The target is arylamine N-acetyltransferase from Bacteroidota.

Target sequence: MKLPNYLHRIGYDQTPAVTEETLFALHKAHVLQVPFENLDVIAKIPIELDQERFYHKIVTNGRGGICYELNGAFKLLLDSIGIESFFISCNVYVPAMDFYGADFGHIALITKLGEEQYLVDVGFGDVFIEPLKLLYDSPQEQFGTFYRFSRLTGGEVLLEKSEDGVEYRKMFKFKAIPRQLQEFAALCEFHQHAPQAPFNKQAICTRPTPEGRVTLTPNTLIVSHGKDKQEHAIASEDTFNELLAQHFNIKLQPSF

Starting nanobody, numbered sequentially along its chain: EVQLVESGGGLVQAGGSLRLSCAASGFTFSKYAMYWYRQAPGKEREWVAAILSSGLTAYADSVKGRFTISRDNSKNTVYLQMNSLKPEDTAVYYCNVGVLTKSKDFKYYWGQGTQVTVSS

Modelled complex:
Amino acid sequence: MKLPNYLHRIGYDQTPAVTEETLFALHKAHVLQVPFENLDVIAKIPIELDQERFYHKIVTNGRGGICYELNGAFKLLLDSIGIESFFISCNVYVPAMDFYGADFGHIALITKLGEEQYLVDVGFGDVFIEPLKLLYDSPQEQFGTFYRFSRLTGGEVLLEKSEDGVEYRKMFKFKAIPRQLQEFAALCEFHQHAPQAPFNKQAICTRPTPEGRVTLTPNTLIVSHGKDKQEHAIASEDTFNELLAQHFNIKLQPSF
Amino acid sequence: EVQLVESGGGLVQAGGSLRLSCAASGFTFSKYAMYWYRQAPGKEREWVAAILSSGLTAYADSVKGRFTISRDNSKNTVYLQMNSLKPEDTAVYYCNVGVLTKSKDFKYYWGQGTQVTVSS
Repeated sequence: MKLPNYLHRIGYDQTPAVTEETLFALHKAHVLQVPFENLDVIAKIPIELDQERFYHKIVTNGRGGICYELNGAFKLLLDSIGIESFFISCNVYVPAMDFYGADFGHIALITKLGEEQYLVDVGFGDVFIEPLKLLYDSPQEQFGTFYRFSRLTGGEVLLEKSEDGVEYRKMFKFKAIPRQLQEFAALCEFHQHAPQAPFNKQAICTRPTPEGRVTLTPNTLIVSHGKDKQEHAIASEDTFNELLAQHFNIKLQPSF
Repeated sequence: EVQLVESGGGLVQAGGSLRLSCAASGFTFSKYAMYWYRQAPGKEREWVAAILSSGLTAYADSVKGRFTISRDNSKNTVYLQMNSLKPEDTAVYYCNVGVLTKSKDFKYYWGQGTQVTVSS
């Protein structure tokens, strides 16, 4: 892991320090530059739970990844700067059936800066742009979106999101219990191989932009700007690869 | 026509054991991860354990070391062996699967549940 290379990968051109300002700028820079993508899963290339392999894929090879890879690599960045952090296990809310998914199905970070703690997540598909301070029952706004933490029983914390500050929807819950990366092995294998895993179905590459979001699948490019969406049909693998390079700076090996 | 039917619940003393079964039909059982959830009165439904088609398993912290999930693909059945039971394990236990529909969306299916009551 080489700190200057990671900073260059995400377009961070300042001297990093152990401060809230640095943490927030790094998080924002990472989510805007490094996409969520499942291209290795679709290509049947194994994802091994190794932070240096995540670094090499994301920084050296200019790729994105799934939640384990993204937050795993980002923890290396924070560690190299000296910002204290630990992995947490998150249970993603499934609205259609009003329940939460399994432990270890999603991974995030808690960071500590002085007396303050922050939720950090550069790997959730619908990701918040800047870290969220662990304050309870108090809305936090960023970029027109509102976030709120609620304490549940048993030491659980619920994260909710709102577009208007009034109606909130559940995102995921967690306990602030430090985890080792290897504890996620079964659920990482689930995401790679299980037929019911959403990201084992088709390629997706997505990232926020300053104006909204860009999302690419084999059949569709979606570009949003505020509430406006433009959808463009894609009819060929060549067009998909061109758009992947254009919007995400990712070039894959030709399939023969 | 996915169906999940749990059985094996009952009343047991603290420290005792129970084995739950979930008989599955209406999908290719051997291809899918299977889950156990539980719901205590007045509480939200919570995840307990998962077993992948590969046989890999995962457990909630509250049951780790005491519960064992297993599957028998020849019988289309998933099991939950519950040892060293505690009063806080009292809940309705549900079997769960997400199955890929023809529209390529997941639809989640639950059994009716089986009651487990652990007395002190």

All structures and binding outcomes here are computed rather than measured.

## Variant 1: T57V

Q: Thr57, in the binder's CDR2, only grazes the target's Ala186. Would T57V bind better or worse than the starting design, our first incumbent?

A: Neither; predicted binding is about the same, so the incumbent stays. Valine keeps the faint contact, suggesting that trading a hydroxyl for a methyl matters little here.

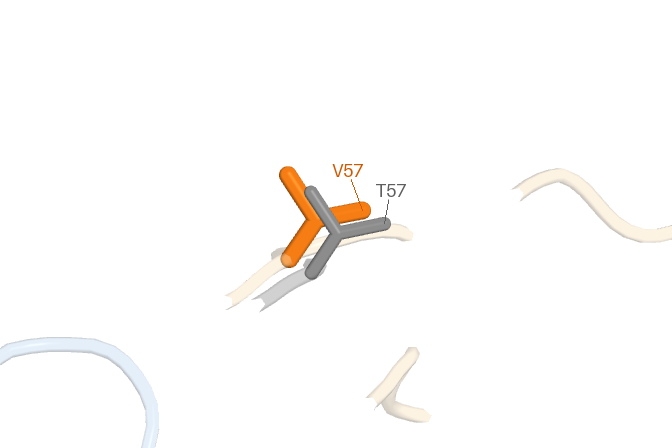
T57V, with the old side chain gray and the new one orange; target residues, blue in other close-ups, are too distant to appear. Here and below, any dashes link polar atoms that lie close in one sampled model; the description keeps to bonds found in a majority of the models.

## Variant 2: Y108I

Q: Tyr108 in CDR3 rests against the target's Val94, Met97 and Phe99. Following Y108I, how does the binder compare with the incumbent?

A: It is predicted to bind worse. Isoleucine retains only the Met97 contact. Although hydrophobic, it probably lacks the reach and broad face with which a ring covers this nonpolar patch.

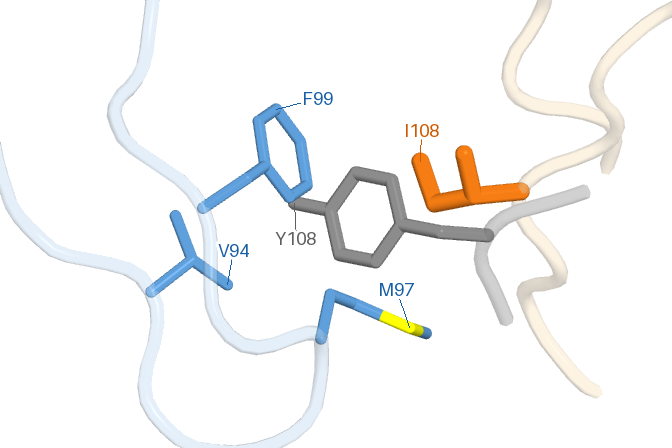
Y108I beside target residues Val94, Met97 and Phe99.

## Variant 3: Y108Q

Q: Y108Q offers the same target patch a polar amide in place of the tyrosine ring. How does this affect the binder?

A: It is expected to fall far short of the incumbent. No reliable bound arrangement emerges, so the new contacts are unknown. Glutamine is plausibly a poor partner for three hydrophobic side chains.

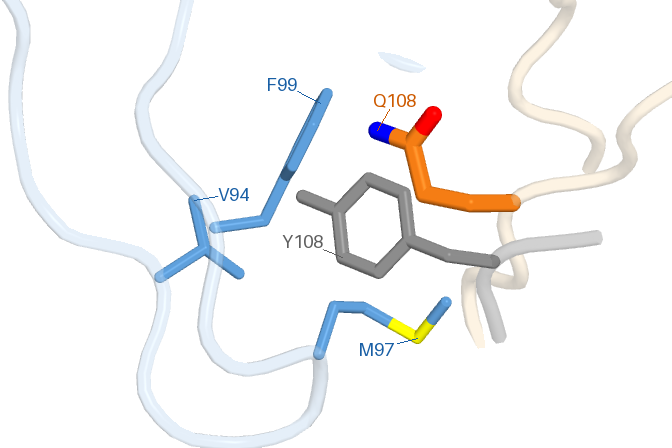
Y108Q with the target's Val94, Met97 and Phe99.

## Variant 4: Y108D

Q: Y108D exchanges the tyrosine on that patch for a short, negatively charged residue. Is the replacement favorable?

A: No, it is predicted to be highly unfavorable, and Tyr108 stays. Again the binder cannot be placed with confidence. Aspartate would likely sacrifice the ring's packing and be costly to bury among nonpolar groups.

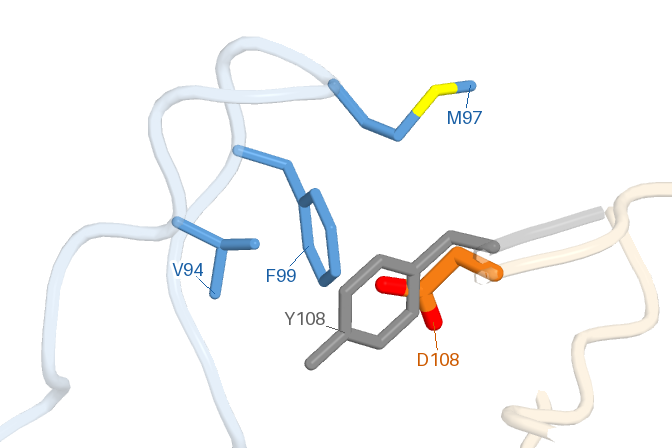
Y108D with the target's Val94, Met97 and Phe99.

## Variant 5: A33G

Q: Ala33 in CDR1 sits against the target's Phe190, and its backbone hydrogen-bonds to the target's Gln196. Does A33G help, hurt or make no difference?

A: It hurts predicted binding. Glycine loses both interactions and merely brushes Gln196. Alanine's methyl probably fills a small space against Phe190 while steadying the backbone for the hydrogen bond.

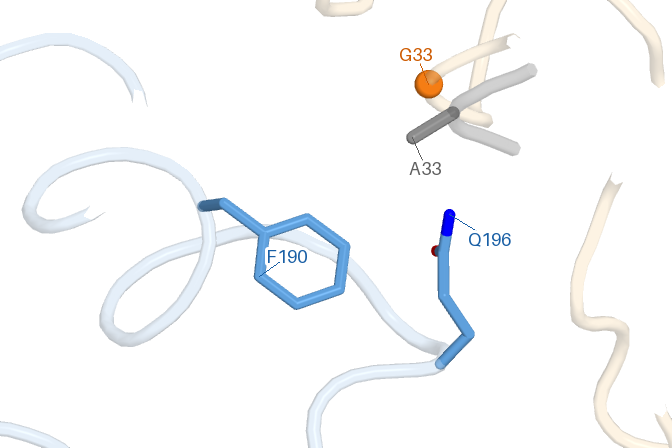
A33G near target residues Phe190 and Gln196.

## Variant 6: S103G

Q: Ser103 in CDR3 has no lasting contact with the target. Would S103G bind better or worse than the incumbent?

A: Better, by prediction, and S103G is carried forward. Gly103 makes no lasting contact either, but the binder's Ser54 gains a hydrogen bond to the target's Glu189. Glycine may let the loop settle more comfortably, though the local contacts do not explain the gain.

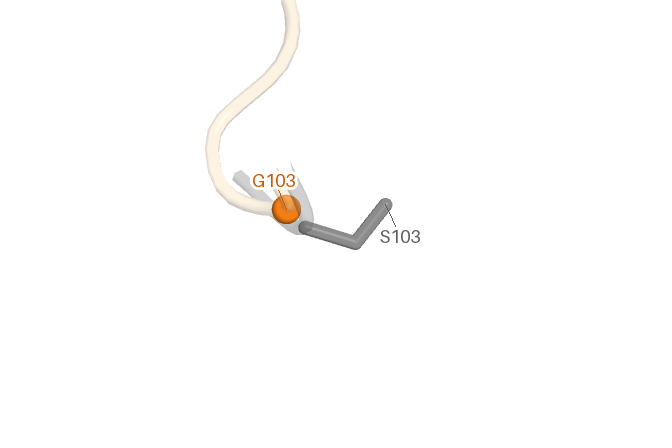
S103G, with no target residue near enough to be drawn.

## Variant 7: K104Y

Q: Lys104 in CDR3 lightly touches the target's Lys201. Following K104Y, how does binding compare with the incumbent's?

A: Modelled binding is far worse. Tyrosine touches Lys201 just as lightly, so the contacts leave this large loss unexplained. Lys104 is retained.

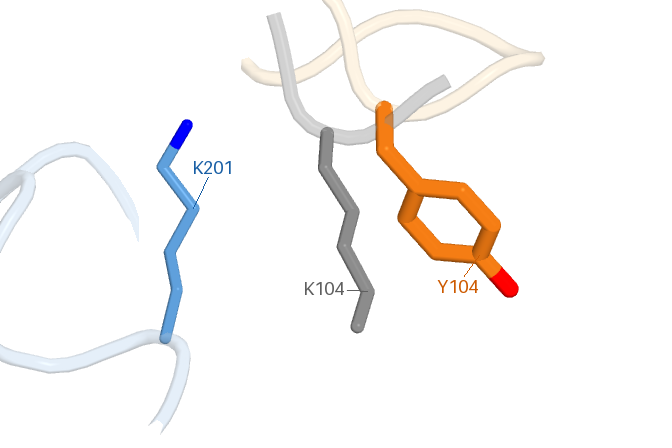
K104Y beside the target's Lys201.

## Variant 8: Y35E

Q: Tyr35 in CDR1 skims the target's Ala102 and Phe190. What effect does Y35E have?

A: The variant is predicted to outperform the incumbent and takes its place, giving S103G/Y35E. Glu35 skims only Ala102, and the bond between binder Ser54 and target Glu189 disappears. Removing a bulky ring may ease the fit, but no new contact accounts for the improvement.

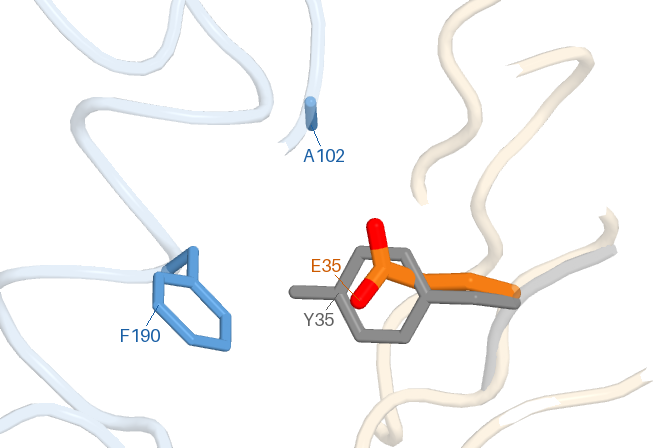
Y35E with target residues Ala102 and Phe190.

## Variant 9: L52Y

Q: Leu52 in CDR2 lies along a target helix, against Ala186, Glu189 and Phe190. Is L52Y a favorable replacement?

A: No, it is computed to be strongly unfavorable. Tyrosine keeps Ala186 and Phe190 but trades Glu189 for Leu187 on the same helix. The larger, rigid ring probably fits this surface less well than leucine.

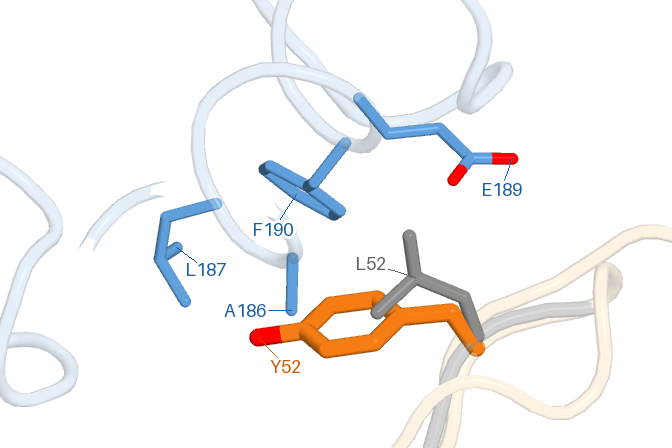
L52Y among the target's Ala186, Leu187, Glu189 and Phe190.

## Variant 10: G98L

Q: Gly98 in CDR3 makes only glancing contact with the target's Gln196. Is G98L helpful, harmful or neutral?

A: Harmful, according to the prediction. Leucine now packs against Gln196, but more contact need not mean a better fit. A side chain here may crowd the interface or alter a backbone shape that glycine permits.

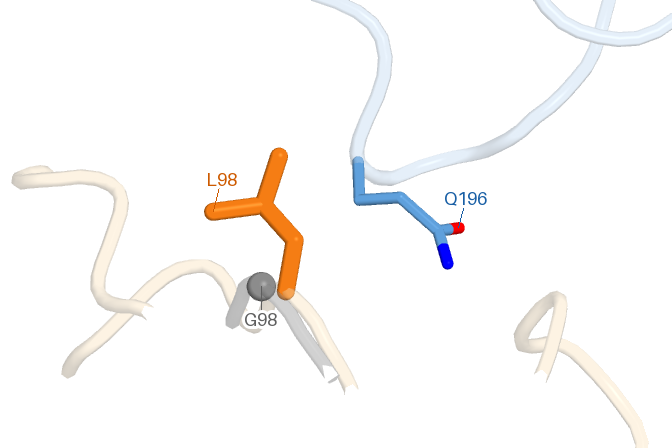
G98L beside the target's Gln196.

## Variant 11: L52F

Q: L52F puts a ring without a hydroxyl where binder Leu52 meets the target's Ala186, Glu189 and Phe190. Would it bind better or worse than the incumbent?

A: Predicted binding is worse, so Leu52 stays. Like tyrosine, phenylalanine trades target Glu189 for Leu187. The binder's Lys64 also comes near the target's Arg179, pairing two positive charges. Since both rings lose, aromatic bulk is the likely shared problem.

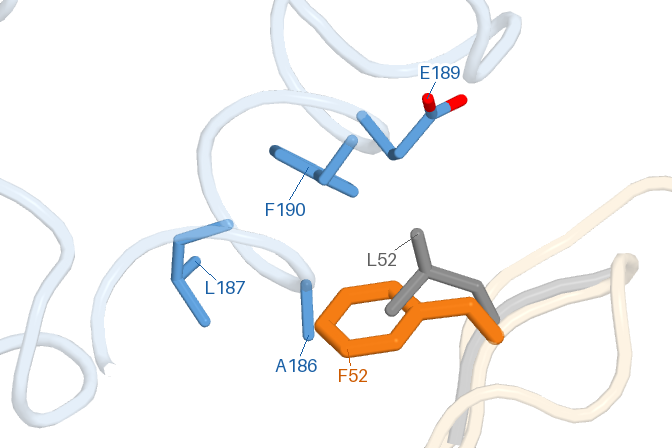
L52F among the target's Ala186, Leu187, Glu189 and Phe190.

## Variant 12: L100W

Q: Leu100 in CDR3 leans on the target's Lys201. After L100W, how does the binder compare with the incumbent?

A: It is predicted to bind better, and the incumbent becomes S103G/Y35E/L100W. Tryptophan keeps the Lys201 contact and adds a hydrogen bond to the backbone of target Pro195. The indole probably suits this loop because it offers both a broad packing surface and an NH donor, which leucine's side chain lacks.

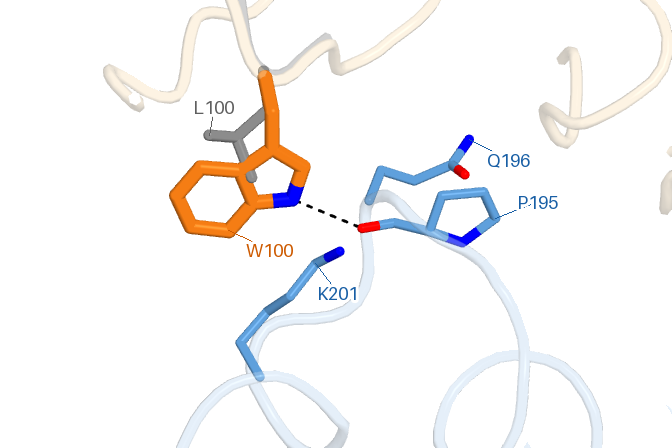
L100W with target residues Pro195, Gln196 and Lys201.

## Variant 13: G98F

Q: G98F adds an aromatic ring where binder Gly98 just reaches the target's Gln196. How does this affect binding?

A: The variant is expected to underperform the incumbent by a wide margin. Phe98 presses on Gln196, while binder Trp100 loses its hold on target Pro195 and Lys201, and binder Phe106 contacts them instead. Binder Lys64 also approaches the like-charged target Arg179. The ring appears to force an unhelpful rearrangement of CDR3.

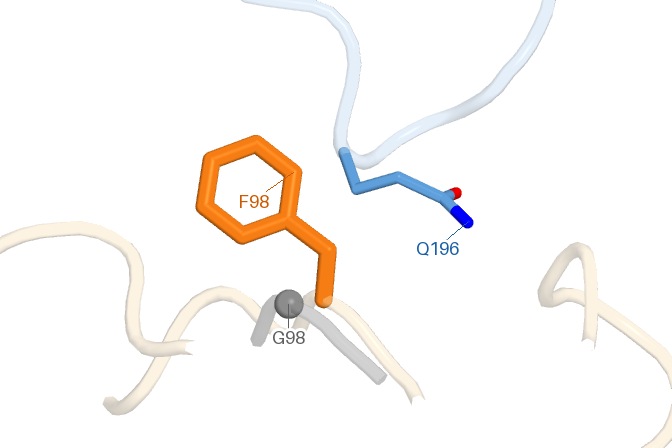
G98F beside the target's Gln196.

## Variant 14: Y32N

Q: Tyr32 in CDR1 lies against Pro195 and Gln196 in a target loop. Is Y32N favorable for binding?

A: No, the predicted loss is large. Asparagine keeps Gln196 but loses Pro195. Aromatic rings often pack well against proline, and a short amide probably cannot supply that surface.

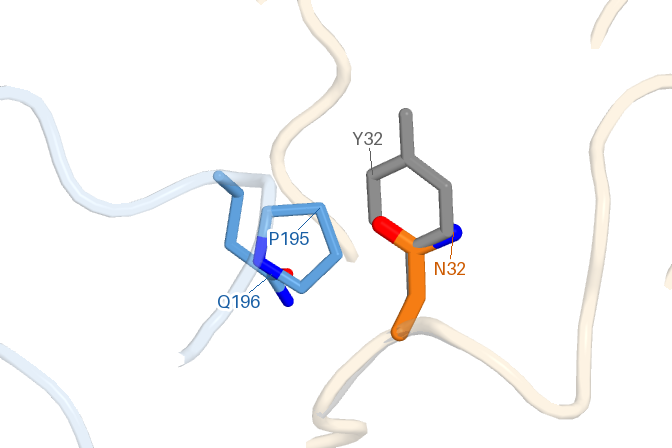
Y32N with the target's Pro195 and Gln196.

## Variant 15: Y32E

Q: Y32E replaces that same ring, on target Pro195 and Gln196, with a flexible acidic side chain. Does it help, hurt or leave binding unchanged?

A: It hurts modelled binding severely, and Tyr32 stays. Glutamate only brushes the two residues, and a new contact between binder Trp110 and target Met97 evidently does not compensate. Lost ring packing is again the likely cause.

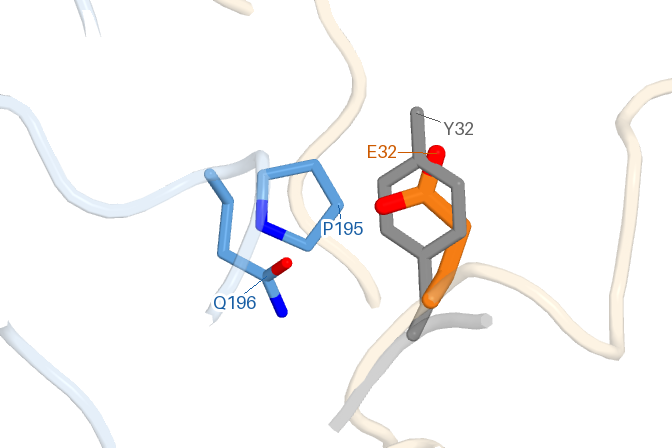
Y32E with the target's Pro195 and Gln196.

## Variant 16: G98Q

Q: G98Q introduces a flexible polar side chain where binder Gly98 grazes target Gln196. Would it bind better or worse than the incumbent?

A: Worse, by prediction. Glutamine packs against Gln196, as leucine does. With polar and nonpolar replacements both losing, space or backbone shape seems to matter more than polarity.

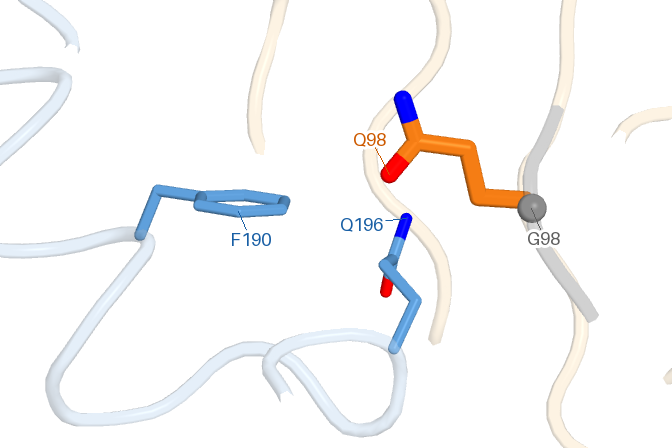
G98Q near target residues Phe190 and Gln196.

## Variant 17: G98P

Q: G98P restricts the binder's backbone at that same glycine, on the fringe of target Gln196. How does the variant compare with the incumbent?

A: It is computed to bind far worse, so Gly98 stays. Proline contacts Gln196, but binder Trp100 loses its hydrogen bond to target Pro195, and binder Lys64 nears the positive target Arg179. Proline probably distorts a loop shape that glycine accommodates.

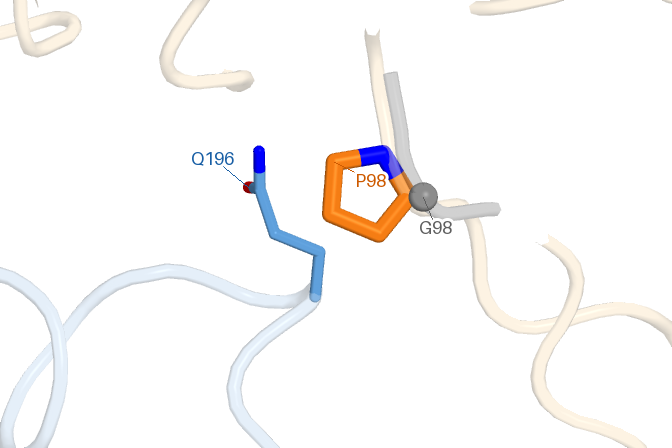
G98P beside the target's Gln196.

## What the predictions favor

The best design overall carries Y35E/L100W/S103G. It has a confidently modelled interface and is predicted to bind far better than the starting nanobody.

Final sequence: EVQLVESGGGLVQAGGSLRLSCAASGFTFSKYAMEWYRQAPGKEREWVAAILSSGLTAYADSVKGRFTISRDNSKNTVYLQMNSLKPEDTAVYYCNVGVWTKGKDFKYYWGQGTQVTVSS

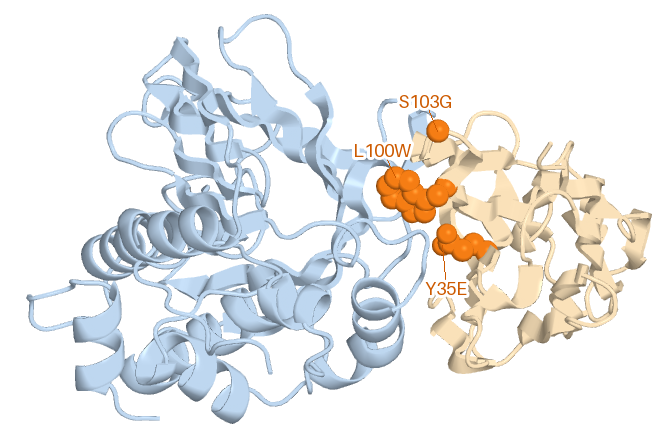
The final complex, with the target pale blue, the binder pale orange and the side chains changed by Y35E/L100W/S103G as orange spheres.

The predictions favor aromatic residues at three binder positions: Tyr108 over the target's hydrophobic Val94, Met97 and Phe99; Tyr32 against its Pro195 and Gln196; and Trp100 on its Lys201, with a hydrogen bond to the Pro195 backbone. Against the target helix bearing Phe190, they favor smaller nonpolar side chains, the binder's Ala33 and Leu52.

Other modelled contacts are untested by replacement. In the binder's loops, Leu56 meets target Ala186 and Glu189, and Phe106 meets target Gln196. In its framework, Tyr37 and Trp110 rest on target Phe99, Trp47 covers target Ala102 and Asp103, and Asp61 forms a salt bridge with target Arg179.

The predictions also prefer Glu35, Gly103 and Lys104 in the binder, although their contacts do not show why. They argue against swapping the rings at binder positions 32 and 108 for smaller or polar side chains, putting a ring at 52, removing the methyl at 33, or adding a side chain to Gly98.